The target is a DUF982 domain-containing protein from Alphaproteobacteria.

Target sequence: MTDTTRSRDPHDPKGLIREAFRIEGISPEECRSIFVDWALSLAAADPRPALGALLARHADAPAGHPMIAVLREGLADEPAPRRRGGRAARVPGG

Starting minibinder: SNVSWFAYILTQLIETAEREGDREAAERARELLEDIEELARKYGIPIEEEHHLRWLARKIRRASREKLRLAVSYMARLAPAFIKEVEAAQ

In silico complex, binder last:
């Protein structure tokens, strides 16, 4: 059986994060757009294991690369809602 | 910084959440949009249409409720650092 030539990374199934590291001069805004696209593709309810795996997979990238910063932003605690829902946004298992 | 990017994505998330009947996601995204609009007013930053992001808007519109919630959650996590970045650039 021959799989597709697409990424086989379960944490980046469409290769979106990988492609961001291939684009010379990519901006933080472009990285954020790609990240949203990636999040829409993710099946898992908790993105944190995938984010950790992606940071590890791309450890060879320059530390100042904007996609590295975006991946780390994805790991940040979610602020509590100001209106309804109370404290339901507290980070589980954090 | 791109306040217009943030506002555009949030607007798409709100519209999609309402279409999907996910009022909690829509309310959360609106709260974030209000924060971004306040930031723009504070520093006189215009909020403009982002037509070059229509490709992403299409993907947002096709998202399941679970994926939509993940995207809203990401925007919420991004917002504090994004706001700091905008403020530092002023």
């Amino acid at each position: 059986m021959t799989d597709t030539t697409r990424s086989r990374d379960p944490h980046d199934p469409k290769g979106l994060i990988r492609e961001a590291f291939r684009i010379e001069g990519i901006s933080p805004e472009e990285c954020r757009s790609i990240f949203v696209d990636w999040a829409l593709s993710l099946a898992a309810a908790d993105p944190r294991p995938a984010l950790g795996a992606l940071l590890a997979r791309h450890a060879d990238a320059p530390a100042g690369h904007p996609m590295i910063a975006v991946l780390r932003e994805g790991l940040a605690d979610e602020p509590a809602p100001r209106r309804r829902g109370g404290r339901a946004a507290r980070v589980p298992g954090g | 910084s791109n306040v217009s990017w943030f506002a555009y994505i949030l607007t798409q998330l709100i519209e999609t959440a309402e279409r999907e009947g996910d009022r909690e996601a829509a309310e959360r995204a609106r709260e974030l949009l209000e924060d971004i609009e306040e930031l723009a007013r504070k520093y006189g930053i215009p909020i403009e249409e982002e037509h070059h992001l229509r490709w992403l808007a299409r993907k947002i519109r096709r998202a399941s409720r679970e994926k939509l919630r993940l995207a809203v959650s990401y925007m919420a996590r991004l917002a504090p650092a994004f706001i700091k970045e905008v403020e530092a650039a002023q």

All structures and binding outcomes here are computed predictions, and none has been measured in the lab.

## Candidate 1: L78A

L78, in the binder's fourth helix, rests against the target's R32 and E73. Shortening it to alanine is expected to enhance affinity, and this candidate becomes the running best.

A78 touches only E73. Nearby, the binder's Y74 gains a hydrogen bond to that glutamate, and its R77 forms a salt bridge with the target's E78. A smaller side chain may let the helix settle more comfortably against this charged patch.

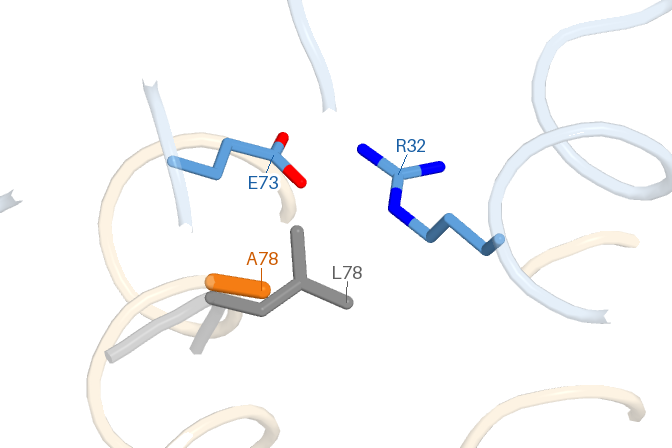
L78A beside the target's R32 and E73, with the old side chain in gray, the new one in orange and target residues in blue. Dashes in these pictures mark polar contacts in a single prediction; some don't hold up in repeat predictions, and the text doesn't count them.

## Candidate 2: N2D + Y74L

The binder's N2, at the start of helix 1, grazes the target's E29. Y74, in helix 4, lies against target residues F35, V36, V70, E73 and G74 and hydrogen-bonds to E73. Together the mutations are expected to enhance affinity, so both join L78A in the running best.

L74 keeps only F35 and G74, while the binder's L70 picks up the target's A39. Leucine may fit this largely nonpolar surface more easily than tyrosine. D2 puts a negative charge near E29, which hardly looks helpful, but the two effects cannot be separated.

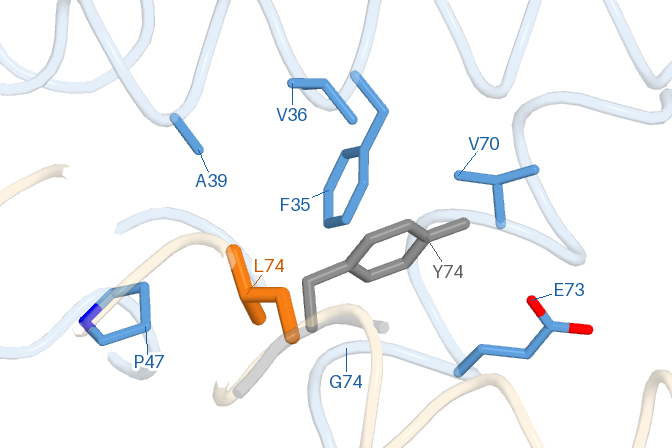
Y74L among target residues including F35, V36, V70, E73 and G74.

## Candidate 3: K67Y + S73A

Both positions are in the binder's helix 4. K67 lies against the target's L40 and hydrogen-bonds to the backbone of L42 and A44, while S73 hydrogen-bonds to the target's E78. This pair is expected to reduce affinity sharply and is set aside.

Y67 spreads over target residues L40 through A43 without making those backbone bonds, and A73 only brushes E78. Lysine's flexible amine suits exposed backbone carbonyls, so its loss is a plausible cause, though this candidate alone cannot assign the blame.

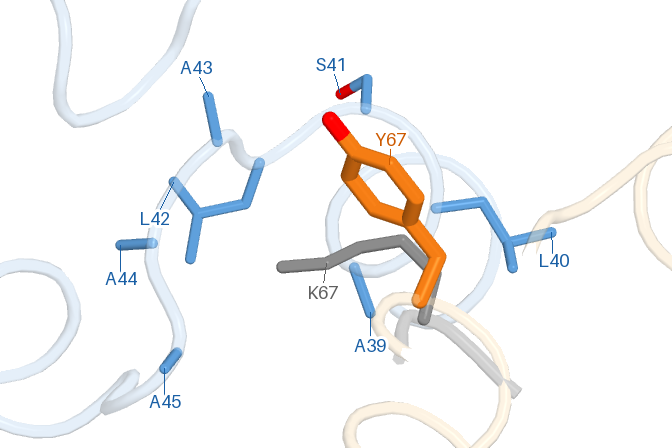
K67Y against the target stretch from A39 to A45.

## Candidate 4: E31D

E31, in the binder's helix 2, lies along R82 and R83 in the target's tail and hydrogen-bonds to their backbone. With aspartate here, expected affinity stays about the same, and the running best keeps its glutamate.

The shorter D31 retains only a contact with R82, but the binder's E34 gains a salt bridge to R84. The arginine-rich tail seems able to pair with acidic residues in more than one way.

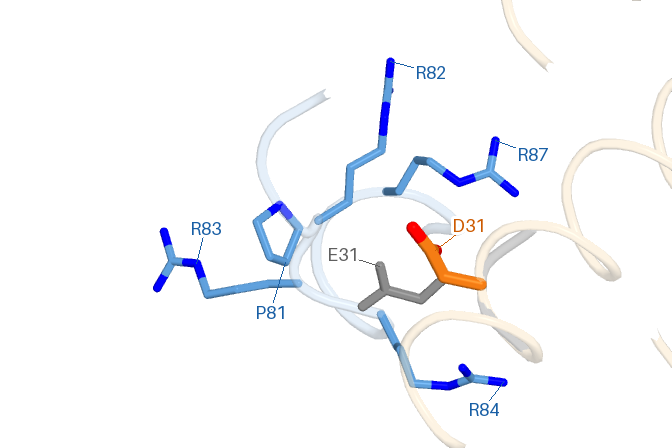
E31D near the target's P81, R82, R83, R84 and R87.

## Candidate 5: H52D + K59R

H52, in a binder loop, hydrogen-bonds to the target's E29. K59, in helix 3, forms a salt bridge with the target's D37 while sitting near the like charge of K14. The double mutation is expected to leave affinity largely unchanged and is not kept.

D52 has no stable partner on the target, and R59 reproduces the lysine's contacts. The histidine's hydrogen bond is probably dispensable.

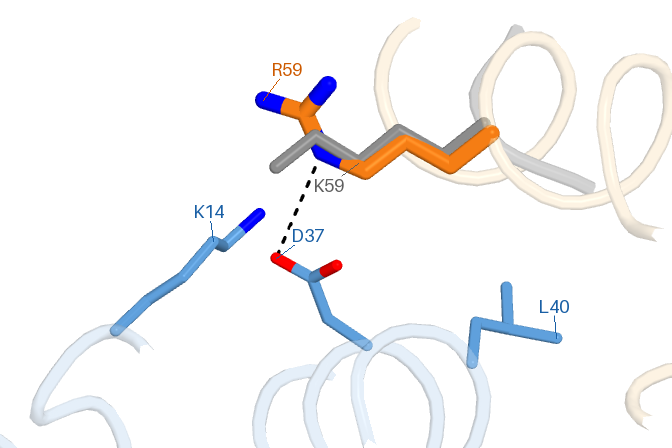
K59R with the target's K14, D37 and L40.

## Candidate 6: D2F + A78K

The binder's D2 sits near the target's E29, and A78 touches the target's E73. Replacing both is expected to reduce affinity, so the running best stands.

F2 leans on the target's R32. K78 reaches R32 and F35 and makes a salt bridge with E73, yet these extra contacts bring no net benefit. Crowding at position 78 would fit the earlier preference for alanine over leucine, although F2 could also be responsible.

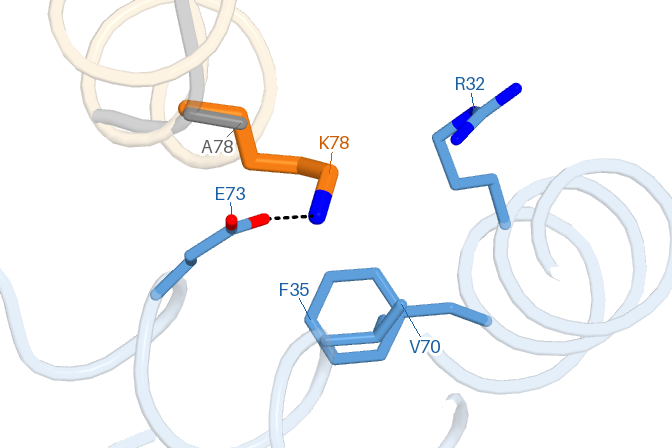
A78K with the target's R32, F35, V70 and E73.

## Candidate 7: L56D

L56, in the binder's helix 3, nestles against S33, V36 and D37 on a target helix. A large reduction in affinity is expected from aspartate, and the leucine stays.

D56 hydrogen-bonds to S33 but gives up the leucine's packing. The binder's W5 also loses V36, and H52 loses its bond to E29. The likely problem is that a well-fitting nonpolar group has been traded for a negative charge beside the target's own D37.

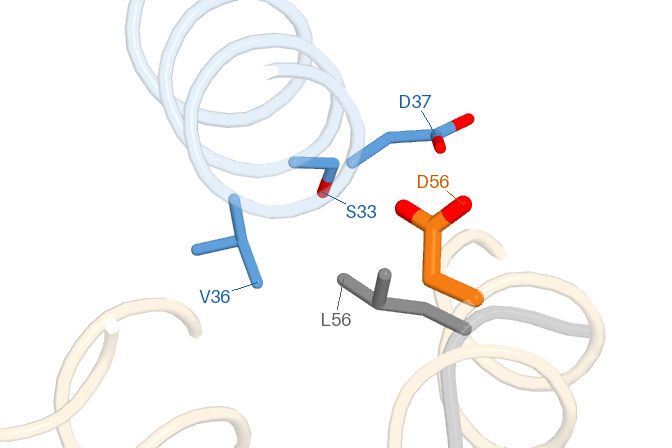
L56D facing the target's S33, V36 and D37.

## Candidate 8: D35E

D35, in the binder's helix 2, forms a salt bridge with the target's R82. Lengthening it to glutamate makes little difference to expected affinity, and the mutation is dropped.

E35 makes only glancing contact with R82, and the binder's E31 and E34 each lose a bond to that arginine as well. This suggests that the exact pairings around R82 contribute little.

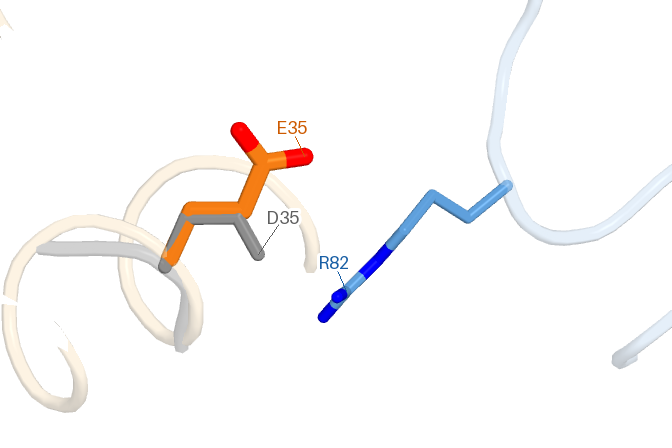
D35E next to the target's R82.

## Candidate 9: S73T + R77M

In helix 4, the binder's S73 hydrogen-bonds to the target's E78. R77 rests on that same glutamate and bonds to the backbone of the target's A76. The combination is expected to reduce affinity and is not carried forward.

T73 makes no lasting target contact, and M77 touches the target's G74 instead. Some contacts between helix 2 and the target's tail also disappear. Losing both polar links to this acidic loop, along with a positive charge, may be the cost, but neither mutation can be singled out.

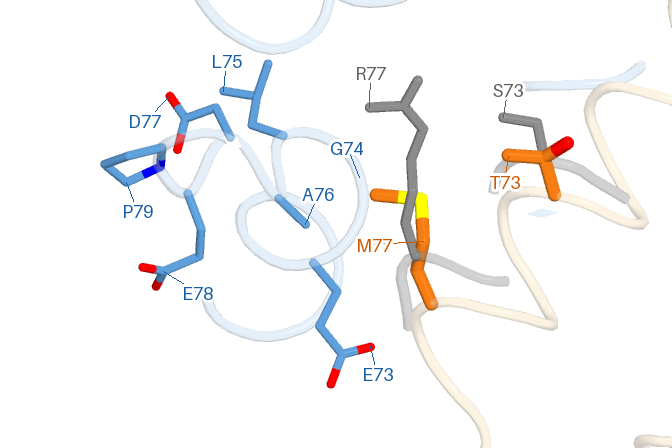
R77M and S73T along the target segment from E73 to P79.

## Candidate 10: S73A

Here the binder's S73, hydrogen-bonded to the target's E78, becomes alanine with no accompanying mutation. Affinity is expected to hold roughly steady, and the running best is unchanged.

A73 skims E78, and the binder's R77 moves its backbone hydrogen bond from the target's A76 to G74. The serine hydroxyl appears to be optional. That points to K67Y as the main source of the large predicted loss in candidate 3.

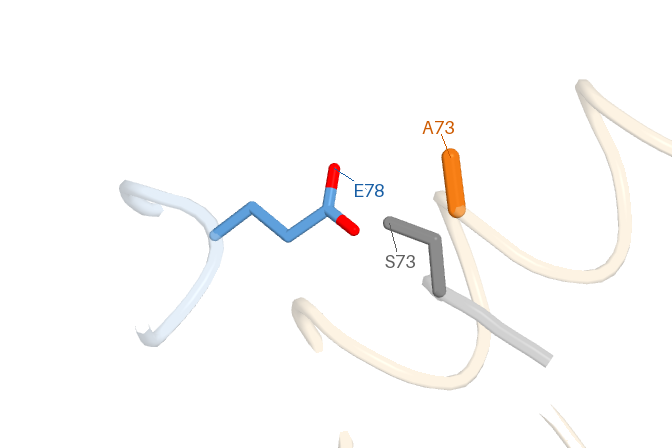
S73A beside the target's E78.

## Candidate 11: I9M + R77K

I9, in the binder's helix 1, has no consistent contact with the target. R77 bonds to the backbone of the target's A76 and lies against E78. No clear change in affinity is expected from this pair, and neither mutation is kept.

M9 also lacks a steady partner. K77 bonds to the backbone of the target's G74 and touches G74, A76 and E78, so lysine seems able to fill the arginine's role. A few contacts with the target's R82 and S33 drop out at no evident cost.

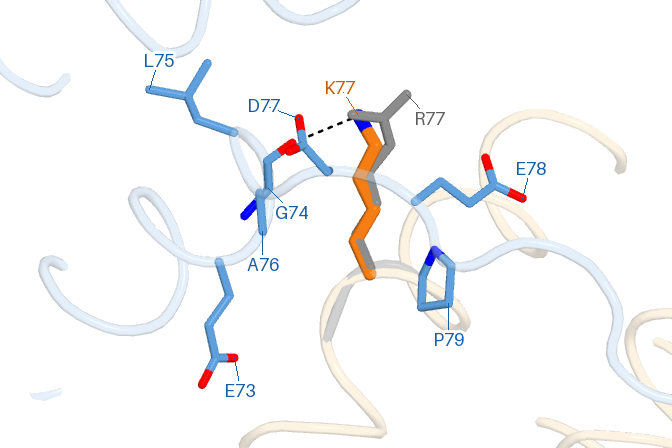
R77K along the target segment from E73 to P79.

## Candidate 12: E50Y + H52S

These binder loop residues both face the target's E29: E50 brings a like charge close to it, and H52 hydrogen-bonds to it. Expected affinity is about level with the running best, which stays in place.

Y50 lies against E29 and supplies a hydrogen bond, while S52 has no steady contact. One bond may simply replace another, and removing the apparent repulsion offers no visible advantage.

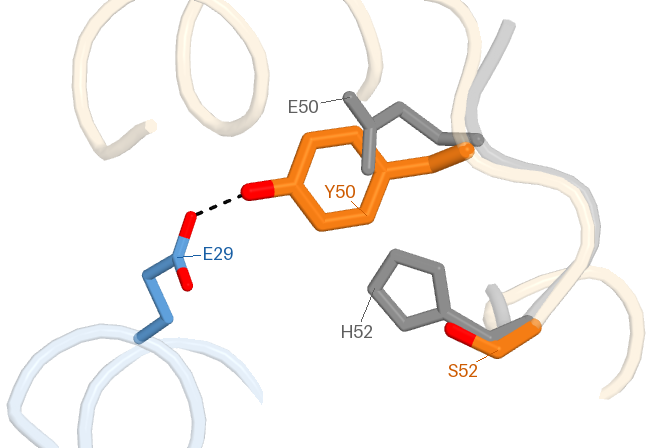
E50Y and H52S near the target's E29.

## Candidate 13: L70Y + A71E

The binder's L70 sits against the target's A39 and P47, and its helix 4 neighbor A71 lightly touches the target's L40. Reduced affinity is expected when both are mutated, so they remain as they were.

Y70 leaves A39 and contacts A45, D46 and P47. E71 presses against V36 and L40 and hydrogen-bonds to the L40 backbone. A charge on this hydrophobic patch could be costly, as could the tyrosine's bulk, and the pair does not tell us which matters more.

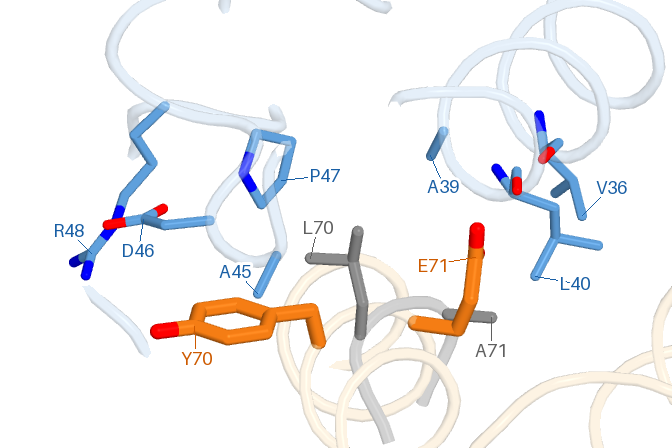
L70Y and A71E with target residues including V36, A39, L40, A45, D46 and P47.

## Candidate 14: L56F

This mutation puts an aromatic ring where the binder's L56 meets the target's S33, V36 and D37. It is expected to reduce affinity, though less severely than aspartate, and leucine is retained.

F56 touches the same target residues, but the neighboring W55 of the binder loses its contacts with S33 and D37. The larger ring probably displaces it, suggesting that size matters here as well as hydrophobicity.

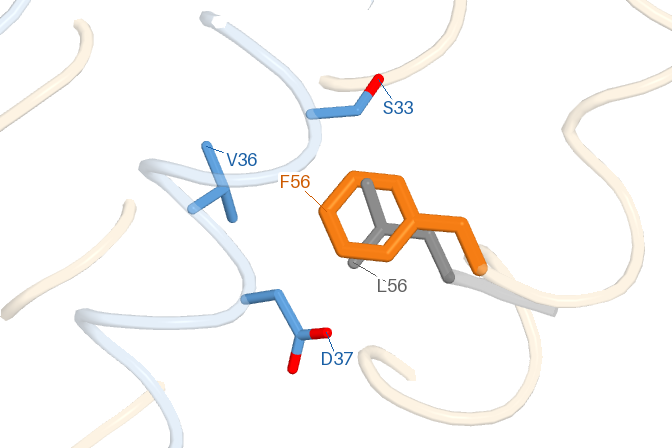
L56F facing the target's S33, V36 and D37.

## Candidate 15: K59A

The binder's K59 makes its salt bridge to the target's D37 with K14 close by. Trimming it to alanine is expected to have little effect on affinity, and the running best carries on unaltered.

A59 only grazes the target's D37 and L40. The salt bridge may be worth little, or its loss may be offset by relieving repulsion from K14.

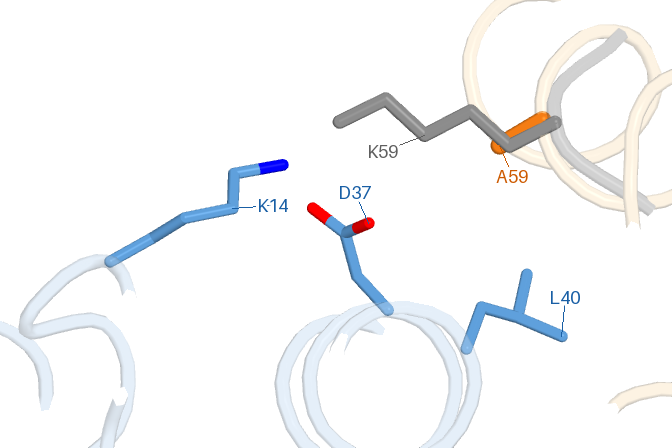
K59A with the target's K14, D37 and L40.

## Candidate 16: R77K

The binder's R77, which contacts the target's A76 backbone and E78, now becomes lysine on its own. Expected affinity is essentially unchanged, so arginine stays.

K77 again bonds to the target's G74 backbone and lies against G74, A76 and E78. Either long, basic side chain appears to suit this acidic loop.

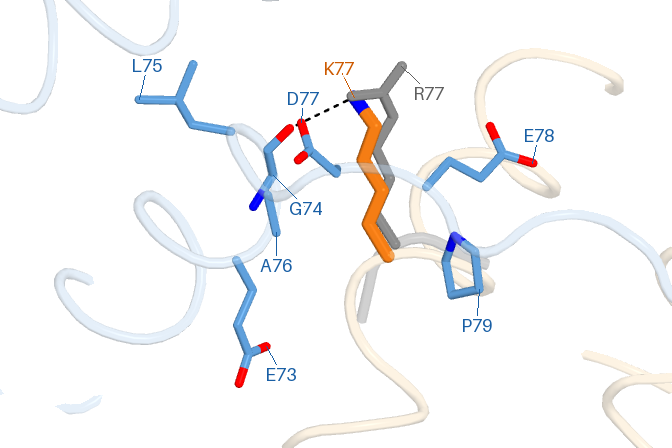
R77K alone, beside the target's G74, A76, E78 and their neighbors.

## Candidate 17: R23V + R77K

R23, in the binder's helix 2, makes no stable target contact, while R77 meets the target's A76 and E78. The two mutations leave expected affinity about where it was and are not adopted.

V23 has no steady contact either, and K77 repeats its earlier arrangement. Since R77K alone is neutral, R23V seems to be neutral too.

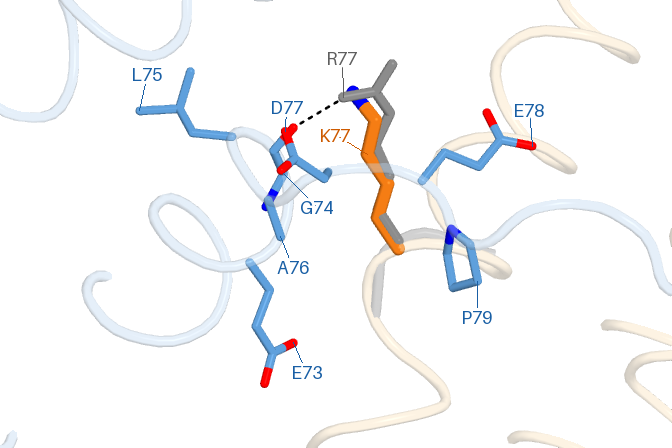
R77K with the target's residues E73 to P79.

## What this target wants from a binder

The best design overall is candidate 2, which carries N2D + Y74L + L78A. It is expected to enhance affinity greatly over the starting design, and its interface is predicted with confidence.

Final sequence: SDVSWFAYILTQLIETAEREGDREAAERARELLEDIEELARKYGIPIEEEHHLRWLARKIRRASREKLRLAVSLMARAAPAFIKEVEAAQ

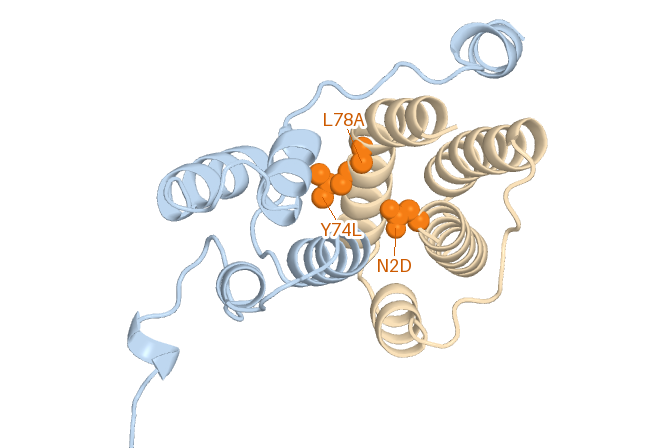
The final complex, with the target in pale blue, the binder in pale orange and side chains that differ from the start as orange spheres.

The predictions favor close-fitting nonpolar side chains along the target helix from R32 to L40. Binder position 56 is the clearest case, preferring leucine to both aspartate and phenylalanine. W5 and W55 flank it, although neither was varied. On helix 4, the favored set is L70, A71, L74 and A78, with only the alanine at 78 tested by itself.

Among the binder's polar residues, K67 appears most important, probably for its bonds to the target's L42 and A44 backbone. Position 77 accepts arginine or lysine. Helix 2 offers acidic residues to the target's arginine-rich tail, with aspartate and glutamate about equal at 31 and 35. The specific bonds made by H52, K59 and S73 look optional.

The predictions argue against charge or extra bulk at binder position 56 and against tyrosine at 67. The paired mutations also suggest caution with lysine at 78, tyrosine at 70, glutamate at 71, and threonine at 73 combined with methionine at 77. On this target, modelled affinity seems to depend more on side chains fitting well than on adding contacts.